Mutating a minibinder against a DinB-like protein from Nitrospira

The starting design is a 79-residue minibinder that lays its second helix across a largely helical site on a DinB-like domain-containing protein from Nitrospira sp. All structures and changes in binding described here come from computation, and none has been seen in an experiment.

Target: MSLGTTVQPQLESPGAGLPAFELAWLRIMFRCACMLISLNAGLRWFKFEARKIVALAGRVSAAHAAAPVLIDRVVGIEDSSRYWSVFMVLDHLRIVDEGMTQIVQTLTDDRLFGQEVRIQDVKPSPQSGPETIGRFLNAVDGYESTVTRLGTLGGRVRHPHPWFGPMTAHDWHCLAAIHHWVHRRQLERIVRKLRDEARPETLP

Starting design: MDFFFDFFDGDNGDPDPPVAFVIGLYDFYVLLSQILKFISDDDDDDDDDDDDDNAKFLRKLLKELEKIIEELMAELARR

Backbone model:
């Protein structure tokens, strides 16, 4: 329940979830995506969005990229994530991409993944700085290398996602691409607001 | 296509149920458009076999969704 209209936002806790109606739509959208996206299409989308994300991060100074910005809701983004900096978005993406790599590898090997996926466990560091760009790119490269080496995303073992339930390796791969897309949309809003609100006097 | 999302995006309040439904439907349309883009890139050397069926279905679905969204937007504008 958000009541705040000030700079000191009163946001829901991480893991509080999404509005029920939005979650219902996201579940439908996700199942459709998993039915339509091949391994290669998903990887192309994942990489495309990673390039857009890095380009967006490069449109602002390091000082602005470190400053949290309150944005309106984006579909698929929890209320708790509406007050992040650019670097925090990249740190979150790094954490998730590293986790996705492990999950996809484990499930493709038809092994049980022994760690619960929880939204509160993938929070970014508020201290994230310019180093997160390189760390994000390393996580992206690691994910791509792993999926390419596996060649196929087989196996029957599933691992639960808090919003989408039990998911195969292929499902997690599709989510990796969609996750980049959703956070690219978040990042666009942050960057737009930073450029509008904190316009430097020396820029044309 | 992304401009439709920007068109509805910008309020910090909860939209009433009919508006929320149209926003959700528009987001679905945008997602399917993204999927079509990357499916089409994946079949560059095909002779229009099984990939053609999936892309053909998705193009038809997108046309129907666009029509429905436009009709609903027009109804909301009259309220």
């Amino acid at each position: 329940m958000s009541l705040g209209t000030t700079v000191q936002p009163q946001l829901e806790s991480p893991g509080a979830g999404l509005p029920a109606f939005e979650l219902a739509w996201l579940r439908i959208m996700f199942r459709c995506a998993c039915m339509l996206i091949s391994l290669n299409a998903g990887l192309r989308w994942f990489k495309f969005e990673a390039r857009k994300i890095v380009a967006l991060a490069g449109r602002v100074s390091a000082a602005h990229a470190a400053a949290p910005v309150l944005i309106d809701r984006v579909v698929g983004i929890e209320d708790s994530s509406r007050y992040w900096s650019v670097f925090m978005v990249l740190d979150h993406l790094r954490i998730v991409d590293e986790g996705m790599t492990q999950i996809v590898q484990t499930l493709t090997d038809d092994r049980l993944f022994g760690q619960e996926v929880r939204i509160q466990d993938v929070k970014p560091s508020p201290q994230s700085g310019p180093e997160t760009i390189g760390r994000f790119l390393n996580a992206v490269d690691g994910y791509e290398s792993t999926v390419t080496r596996l060649g196929t995303l087989g196996g029957r073992v599933r691992h639960p996602h808090p919003w989408f339930g039990p998911m195969t390796a292929h499902d997690w791969h599709c989510l990796a691409a969609i996750h980049h897309w959703v956070h690219r949309r978040q990042l666009e809003r942050i960057v737009r607001k930073l450029r509008d609100e904190a316009r430097p006097e020396t820029l044309p | 296509m992304d401009f439709f999302f920007d068109f509805f995006d910008g309020d910090n309040g909860d939209p009433d149920p009919p508006v929320a439904f149209v926003i959700g439907l528009y987001d679905f349309y945008v997602l399917l458009s993204q999927i079509l883009k990357f499916i089409s890139d994946d079949d560059d050397d095909d002779d229009d076999d099984d990939d053609d069926d999936n892309a053909k279905f998705l193009r038809k679905l997108l046309k129907e969704l666009e029509k429905i969204i436009e009709e609903l937007m027009a109804e909301l504008a009259r309220r």

Along that helix, binder F28 rests against target W25, M29 and C32, binder L31 against target M29, W45 and W181, and binder F38 against target R44, W45 and F48. Binder D9 and D27 form salt bridges with target R189 and R185, respectively. Each round mutates the running best, initially this design, and every mutation refers to a binder position.

Round 1 tries N12->Q + F28->I, and the variant underperforms in silico. Binder N12 lay against target D72, and the F28 ring covered target W25, M29 and C32. A branched isoleucine may cover that patch less well, but the variant cannot be placed reliably, so its contacts are unknown.

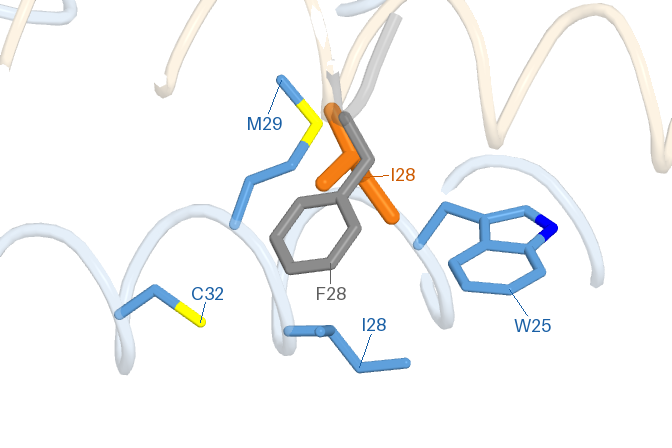
F28->I beside target W25, I28, M29 and C32, with the old side chain gray, the new one orange and target residues blue. In every panel, a dashed line is a polar contact in that particular model; some don't hold up in repeat predictions, and the text doesn't count them.

With L25->Y + L31->W in round 2, the predicted effect is strongly negative. Binder L25 touched target W25, while L31 sat among target M29, W45 and W181. No dependable binding mode emerges. Both replacements add bulk, and tryptophan may be too large for a space already bordered by two indole rings.

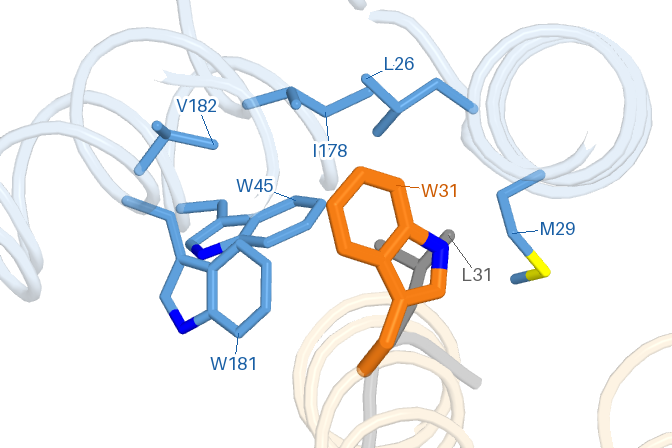
L31->W with target M29, W45, I178 and W181.

Round 3 combines D11->T + L31->S + F38->L and is expected to give a much weaker binder. Binder D11 only grazed target D72, but the other mutations shrink side chains that met the aromatic surface around target W45. Lost hydrophobic contact is a plausible cause, although the new placement is uncertain.

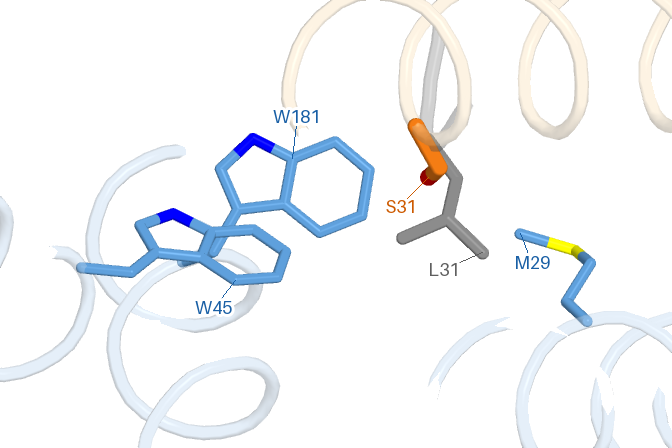
L31->S with target M29, W45 and W181, the variant overlaid on the earlier design's pose.

In round 4, D27->L + L31->S underperforms in silico. Leucine cannot keep the salt bridge from binder D27 to target R185, and serine puts a small polar group where L31 met nonpolar neighbors. The complex is too uncertain to show which matters more.

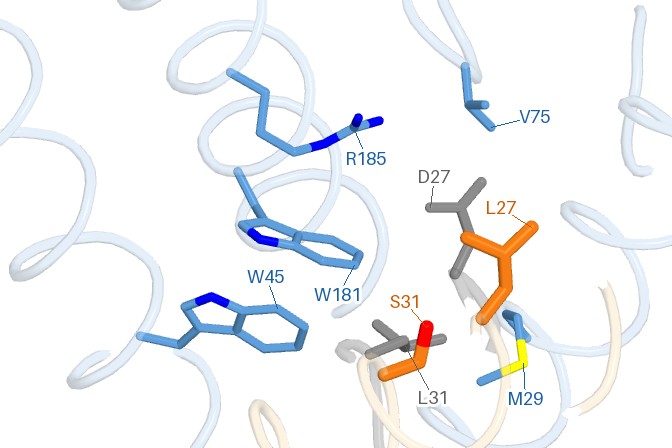
D27->L and L31->S with target M29, W45, V75, W181 and R185.

Round 5, G10->V + D41->E, leaves predicted binding about level. Binder position 10 gives up a faint touch with target D72, while the longer glutamate at 41 forms a salt bridge with target R44, which aspartate only brushed. A bridge from a loop may be worth little when water competes for both charges. The starting design remains the running best.

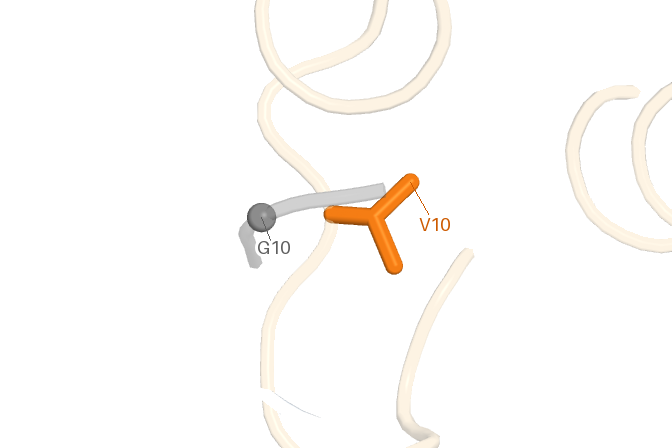
G10->V, with the old binder overlaid on the new pose and no target residue near enough to draw.

For F5->D + G24->L + F38->V in round 6, the predicted effect is negative. Binder F5 was marginally in contact with target R185 and R189, and G24 with target W25. Valine probably cannot span target R44, W45 and F48 as the F38 ring did, though without a trustworthy structure the cause stays open.

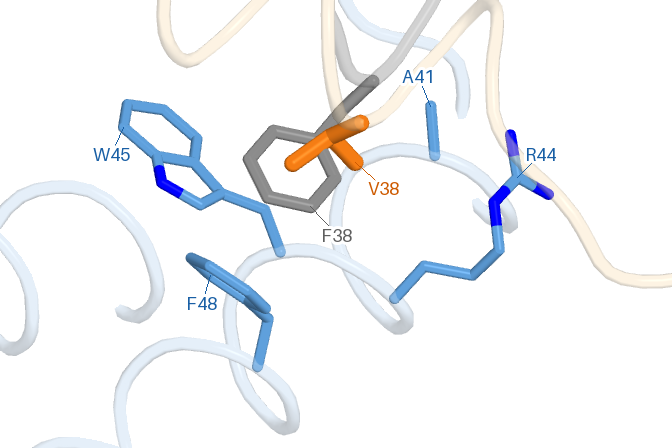
F38->V with target A41, R44, W45 and F48.

Round 7 introduces G24->H + I39->L, which outperforms the running best in silico. Where glycine offered no side chain, histidine now lies against target F21, E22 and W25, suggesting that a polar ring suits this mix of aromatic and acidic neighbors. Binder L39 skims target L36, A41 and R44 just as isoleucine did. Elsewhere, binder D51 gains a hydrogen bond to target S38, while binder L25 loses target W25 and binder I35 loses target L36. Histidine is the likelier contributor, but it is not tested alone, and both mutations are carried forward.

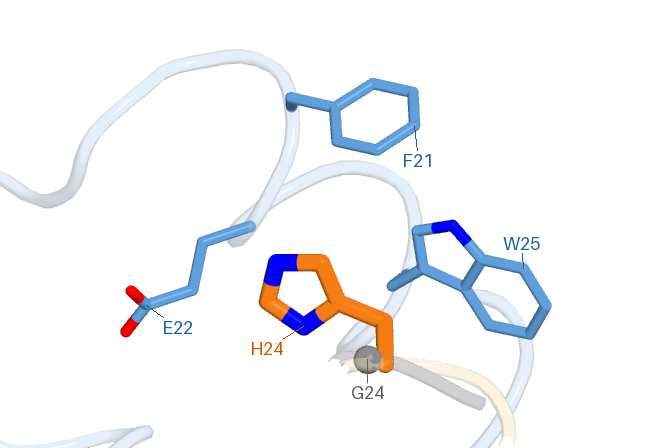
G24->H with target F21, E22 and W25.

A much weaker binder is expected from round 8, I35->V + L58->Y. Binder I35 contacted target A33, I37 and W45, and L58, on the third helix, leaned on target L36. Valine trims the former contact and tyrosine may crowd the latter, but no reliable arrangement is found to check either idea.

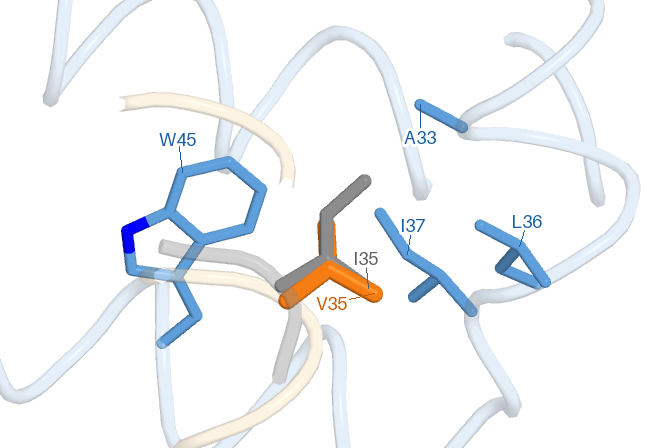
I35->V with target A33, L36, I37 and W45.

Round 9, L31->V + F38->A, underperforms by a wide margin in silico, and its position on the target is unresolved. Both side chains stay nonpolar but become shorter. This suggests that hydrophobic character is not enough around target W45 and that reach also matters.

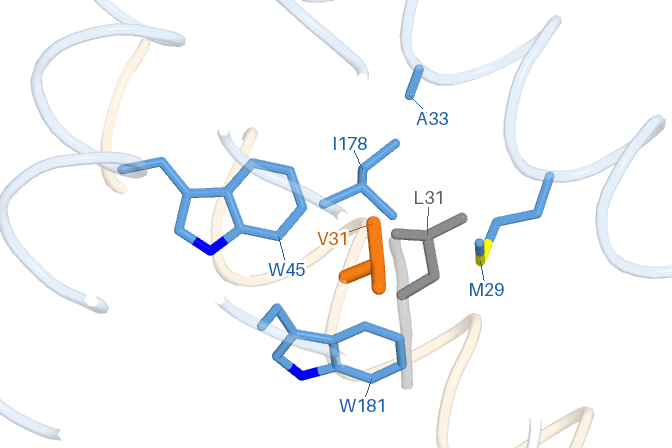
L31->V with target M29, A33, W45, I178 and W181.

The predicted effect of L31->Y + F57->Y in round 10 is sharply negative. Binder F57 had only a glancing contact with target L36. At position 31, tyrosine would have to fit a ring and a hydroxyl among target M29, W45 and W181. Crowding is a reasonable guess, with no firm structure to confirm it.

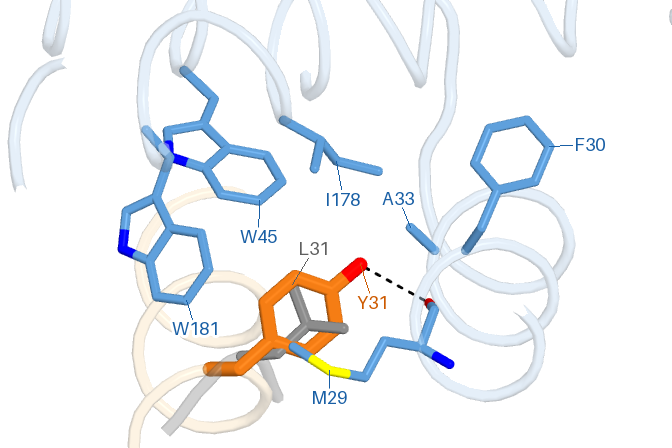
L31->Y with target M29, F30, A33, W45, I178 and W181.

Round 11 makes A20->S + D27->A + V30->L, and the result is expected to be a stronger binder. Binder S20 still meets target F21, and A27 still meets target V75, although the salt bridge to target R185 is gone. Binder L30 keeps the contact with target W181. Meanwhile binder H24 gains a hydrogen bond to target E22, and binder L25 returns to target W25. Alanine and leucine favor helices more than the residues they replace, which may help the helix settle. All three mutations join the running best, with no way to divide the credit.

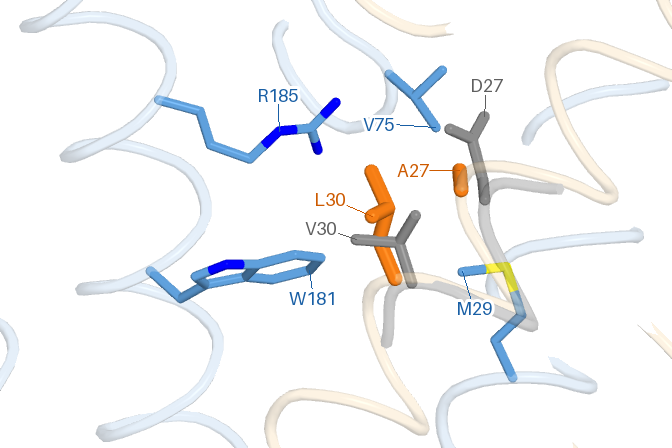
D27->A and V30->L with target M29, V75, W181 and R185.

In round 12, F38->A + D43->G underperforms heavily in silico. Alanine keeps the backbone hydrogen bond to target R44 and still touches target A41 and W45, but it loses the ring's packing against R44 and F48. Binder L30 also comes away from target W181. Since position 43 has no lasting contact before or after, the missing ring is the likelier cause, though glycine could also loosen the loop.

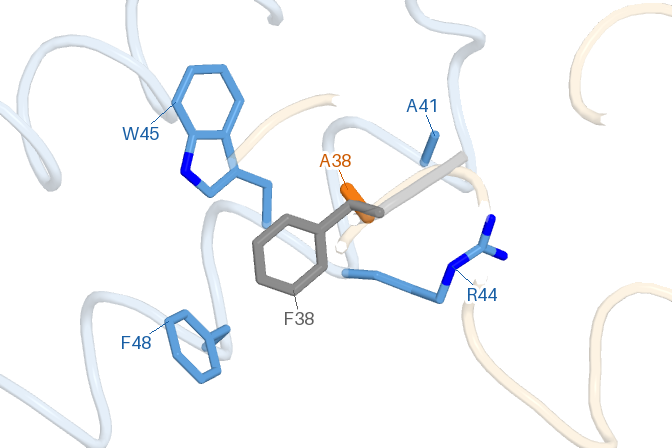
F38->A with target A41, R44, W45 and F48.

Round 13 brings L32->K + L58->F, with a large negative predicted effect. Both leucines were near target L36, binder L32 only marginally. Lysine adds a charge beside that nonpolar residue, and phenylalanine adds bulk. The variant cannot be positioned with any certainty, but like round 8 it hints that position 58 has little room for a ring.

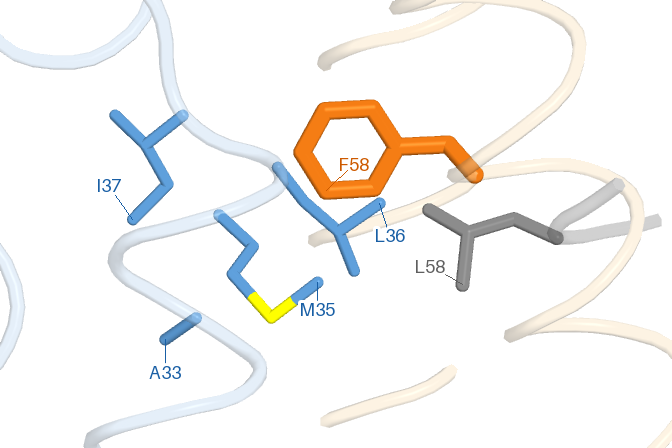
L58->F with target A33, M35, L36 and I37, the variant overlaid on the earlier design's pose.

With I35->V + D42->P in round 14, predicted binding is essentially unchanged, and neither mutation is kept. Valine holds on to target I37 and W45 but no longer reaches A33. Proline drops the salt bridge that binder D42 now makes with target R44, and binder D44 forms one instead, perhaps compensating. Because I35->V is tolerated here, L58->Y becomes the stronger suspect in round 8.

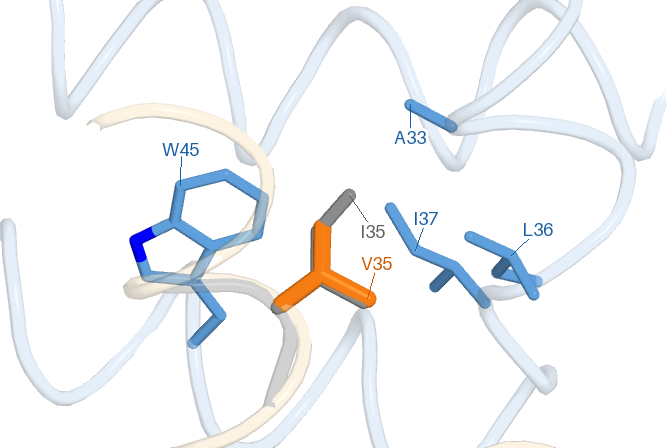
I35->V with target A33, L36, I37 and W45.

Round 15, D41->A + D53->K, outperforms the running best in silico, and both mutations are carried forward. Neither aspartate had a persistent partner on the target. Binder A41 now just brushes target R44, and K53 makes no lasting contact, so the contacts do not explain the gain. Easing repulsion within a very acidic stretch of the binder is one possibility.

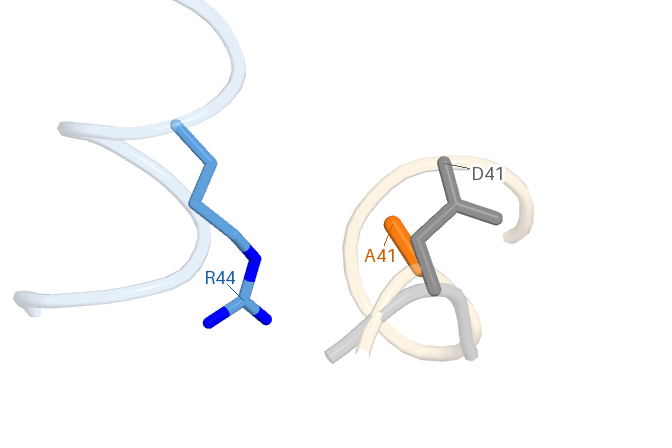
D41->A with target R44.

The predicted effect of D9->E + N12->V + G13->Q in round 16 is neutral, so the running best stays. By this stage binder D9 sits near the like-charged target D72, and glutamate shows no such encounter. Position 12 stays clear of the target, while Q13 lightly touches target R73. This loop appears to contribute little.

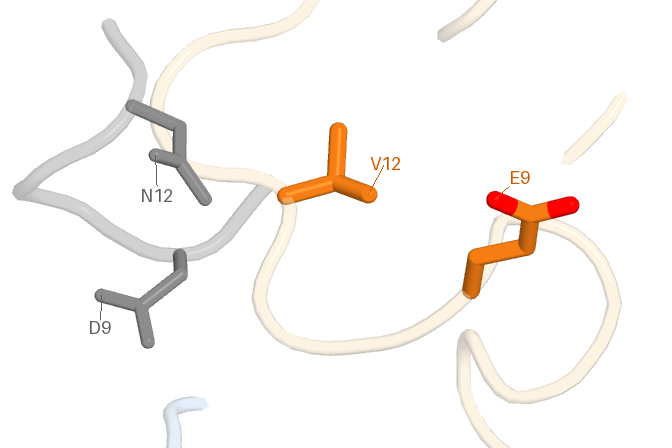
D9->E and N12->V, with the old binder overlaid on the new pose and no target residue near enough to draw.

Round 17 tries F21->L + L31->I and is expected to yield a far weaker binder. Leucine at binder position 21 still contacts target W25. Isoleucine at 31 keeps target M29 and W181 but loses W45 and I178, while binder F38 picks up target A41. Isoleucine is the same size as leucine but branches closer to the backbone, so shape may be the problem, although the smaller side chain at 21 could share the blame.

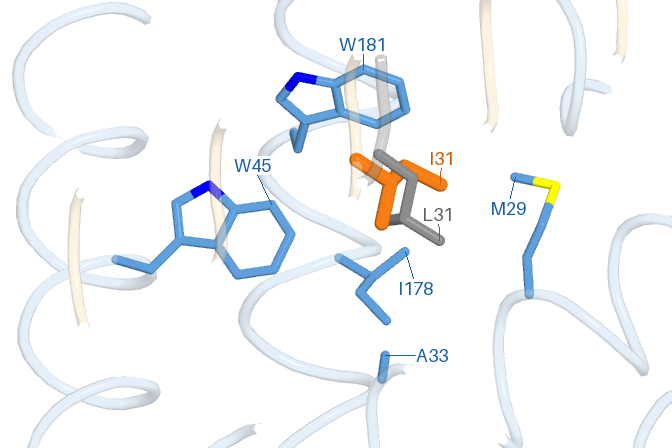
L31->I with target M29, A33, W45, I178 and W181.

The best design overall is the one from round 15. It carries A20->S + G24->H + D27->A + V30->L + I39->L + D41->A + D53->K, has a confidently modelled interface, and is expected to be a much stronger binder than the start.

Final design: MDFFFDFFDGDNGDPDPPVSFVIHLYAFYLLLSQILKFLSADDDDDDDDDDDKNAKFLRKLLKELEKIIEELMAELARR

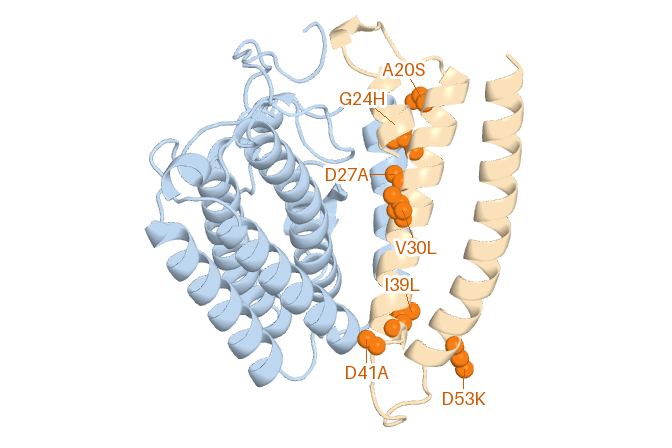
The whole final complex, with the target pale blue, the binder pale orange and side chains that differ from the start as orange spheres.

For this target, the predictions favor a helix with a closely fitted nonpolar face. They point most consistently to leucine at binder position 31, among target M29, W45, I178 and W181, and phenylalanine at 38, against target R44, W45 and F48. Every variant that replaces either one underperforms in silico, though always in company with other mutations. On thinner evidence, they favor phenylalanine at 28 over target W25, M29 and C32, and leucine at 58 beside target L36. Position 35 appears to accept isoleucine or valine.

Around that core, the favored design has histidine at binder position 24, pairing ring contact with a hydrogen bond to target E22, alanine at 27 by target V75, and leucine at 30 on target W181. Binder Q34 adds a hydrogen bond to target E49, and binder D51 engages target S38 and R44. The predictions argue against smaller, polar, aromatic or differently branched side chains at 31, against removing the ring at 38, and against adding one at 58. Salt bridges appear to matter less than fit, since the one to target R185 can be given up and an extra one to target R44 comes with no predicted gain.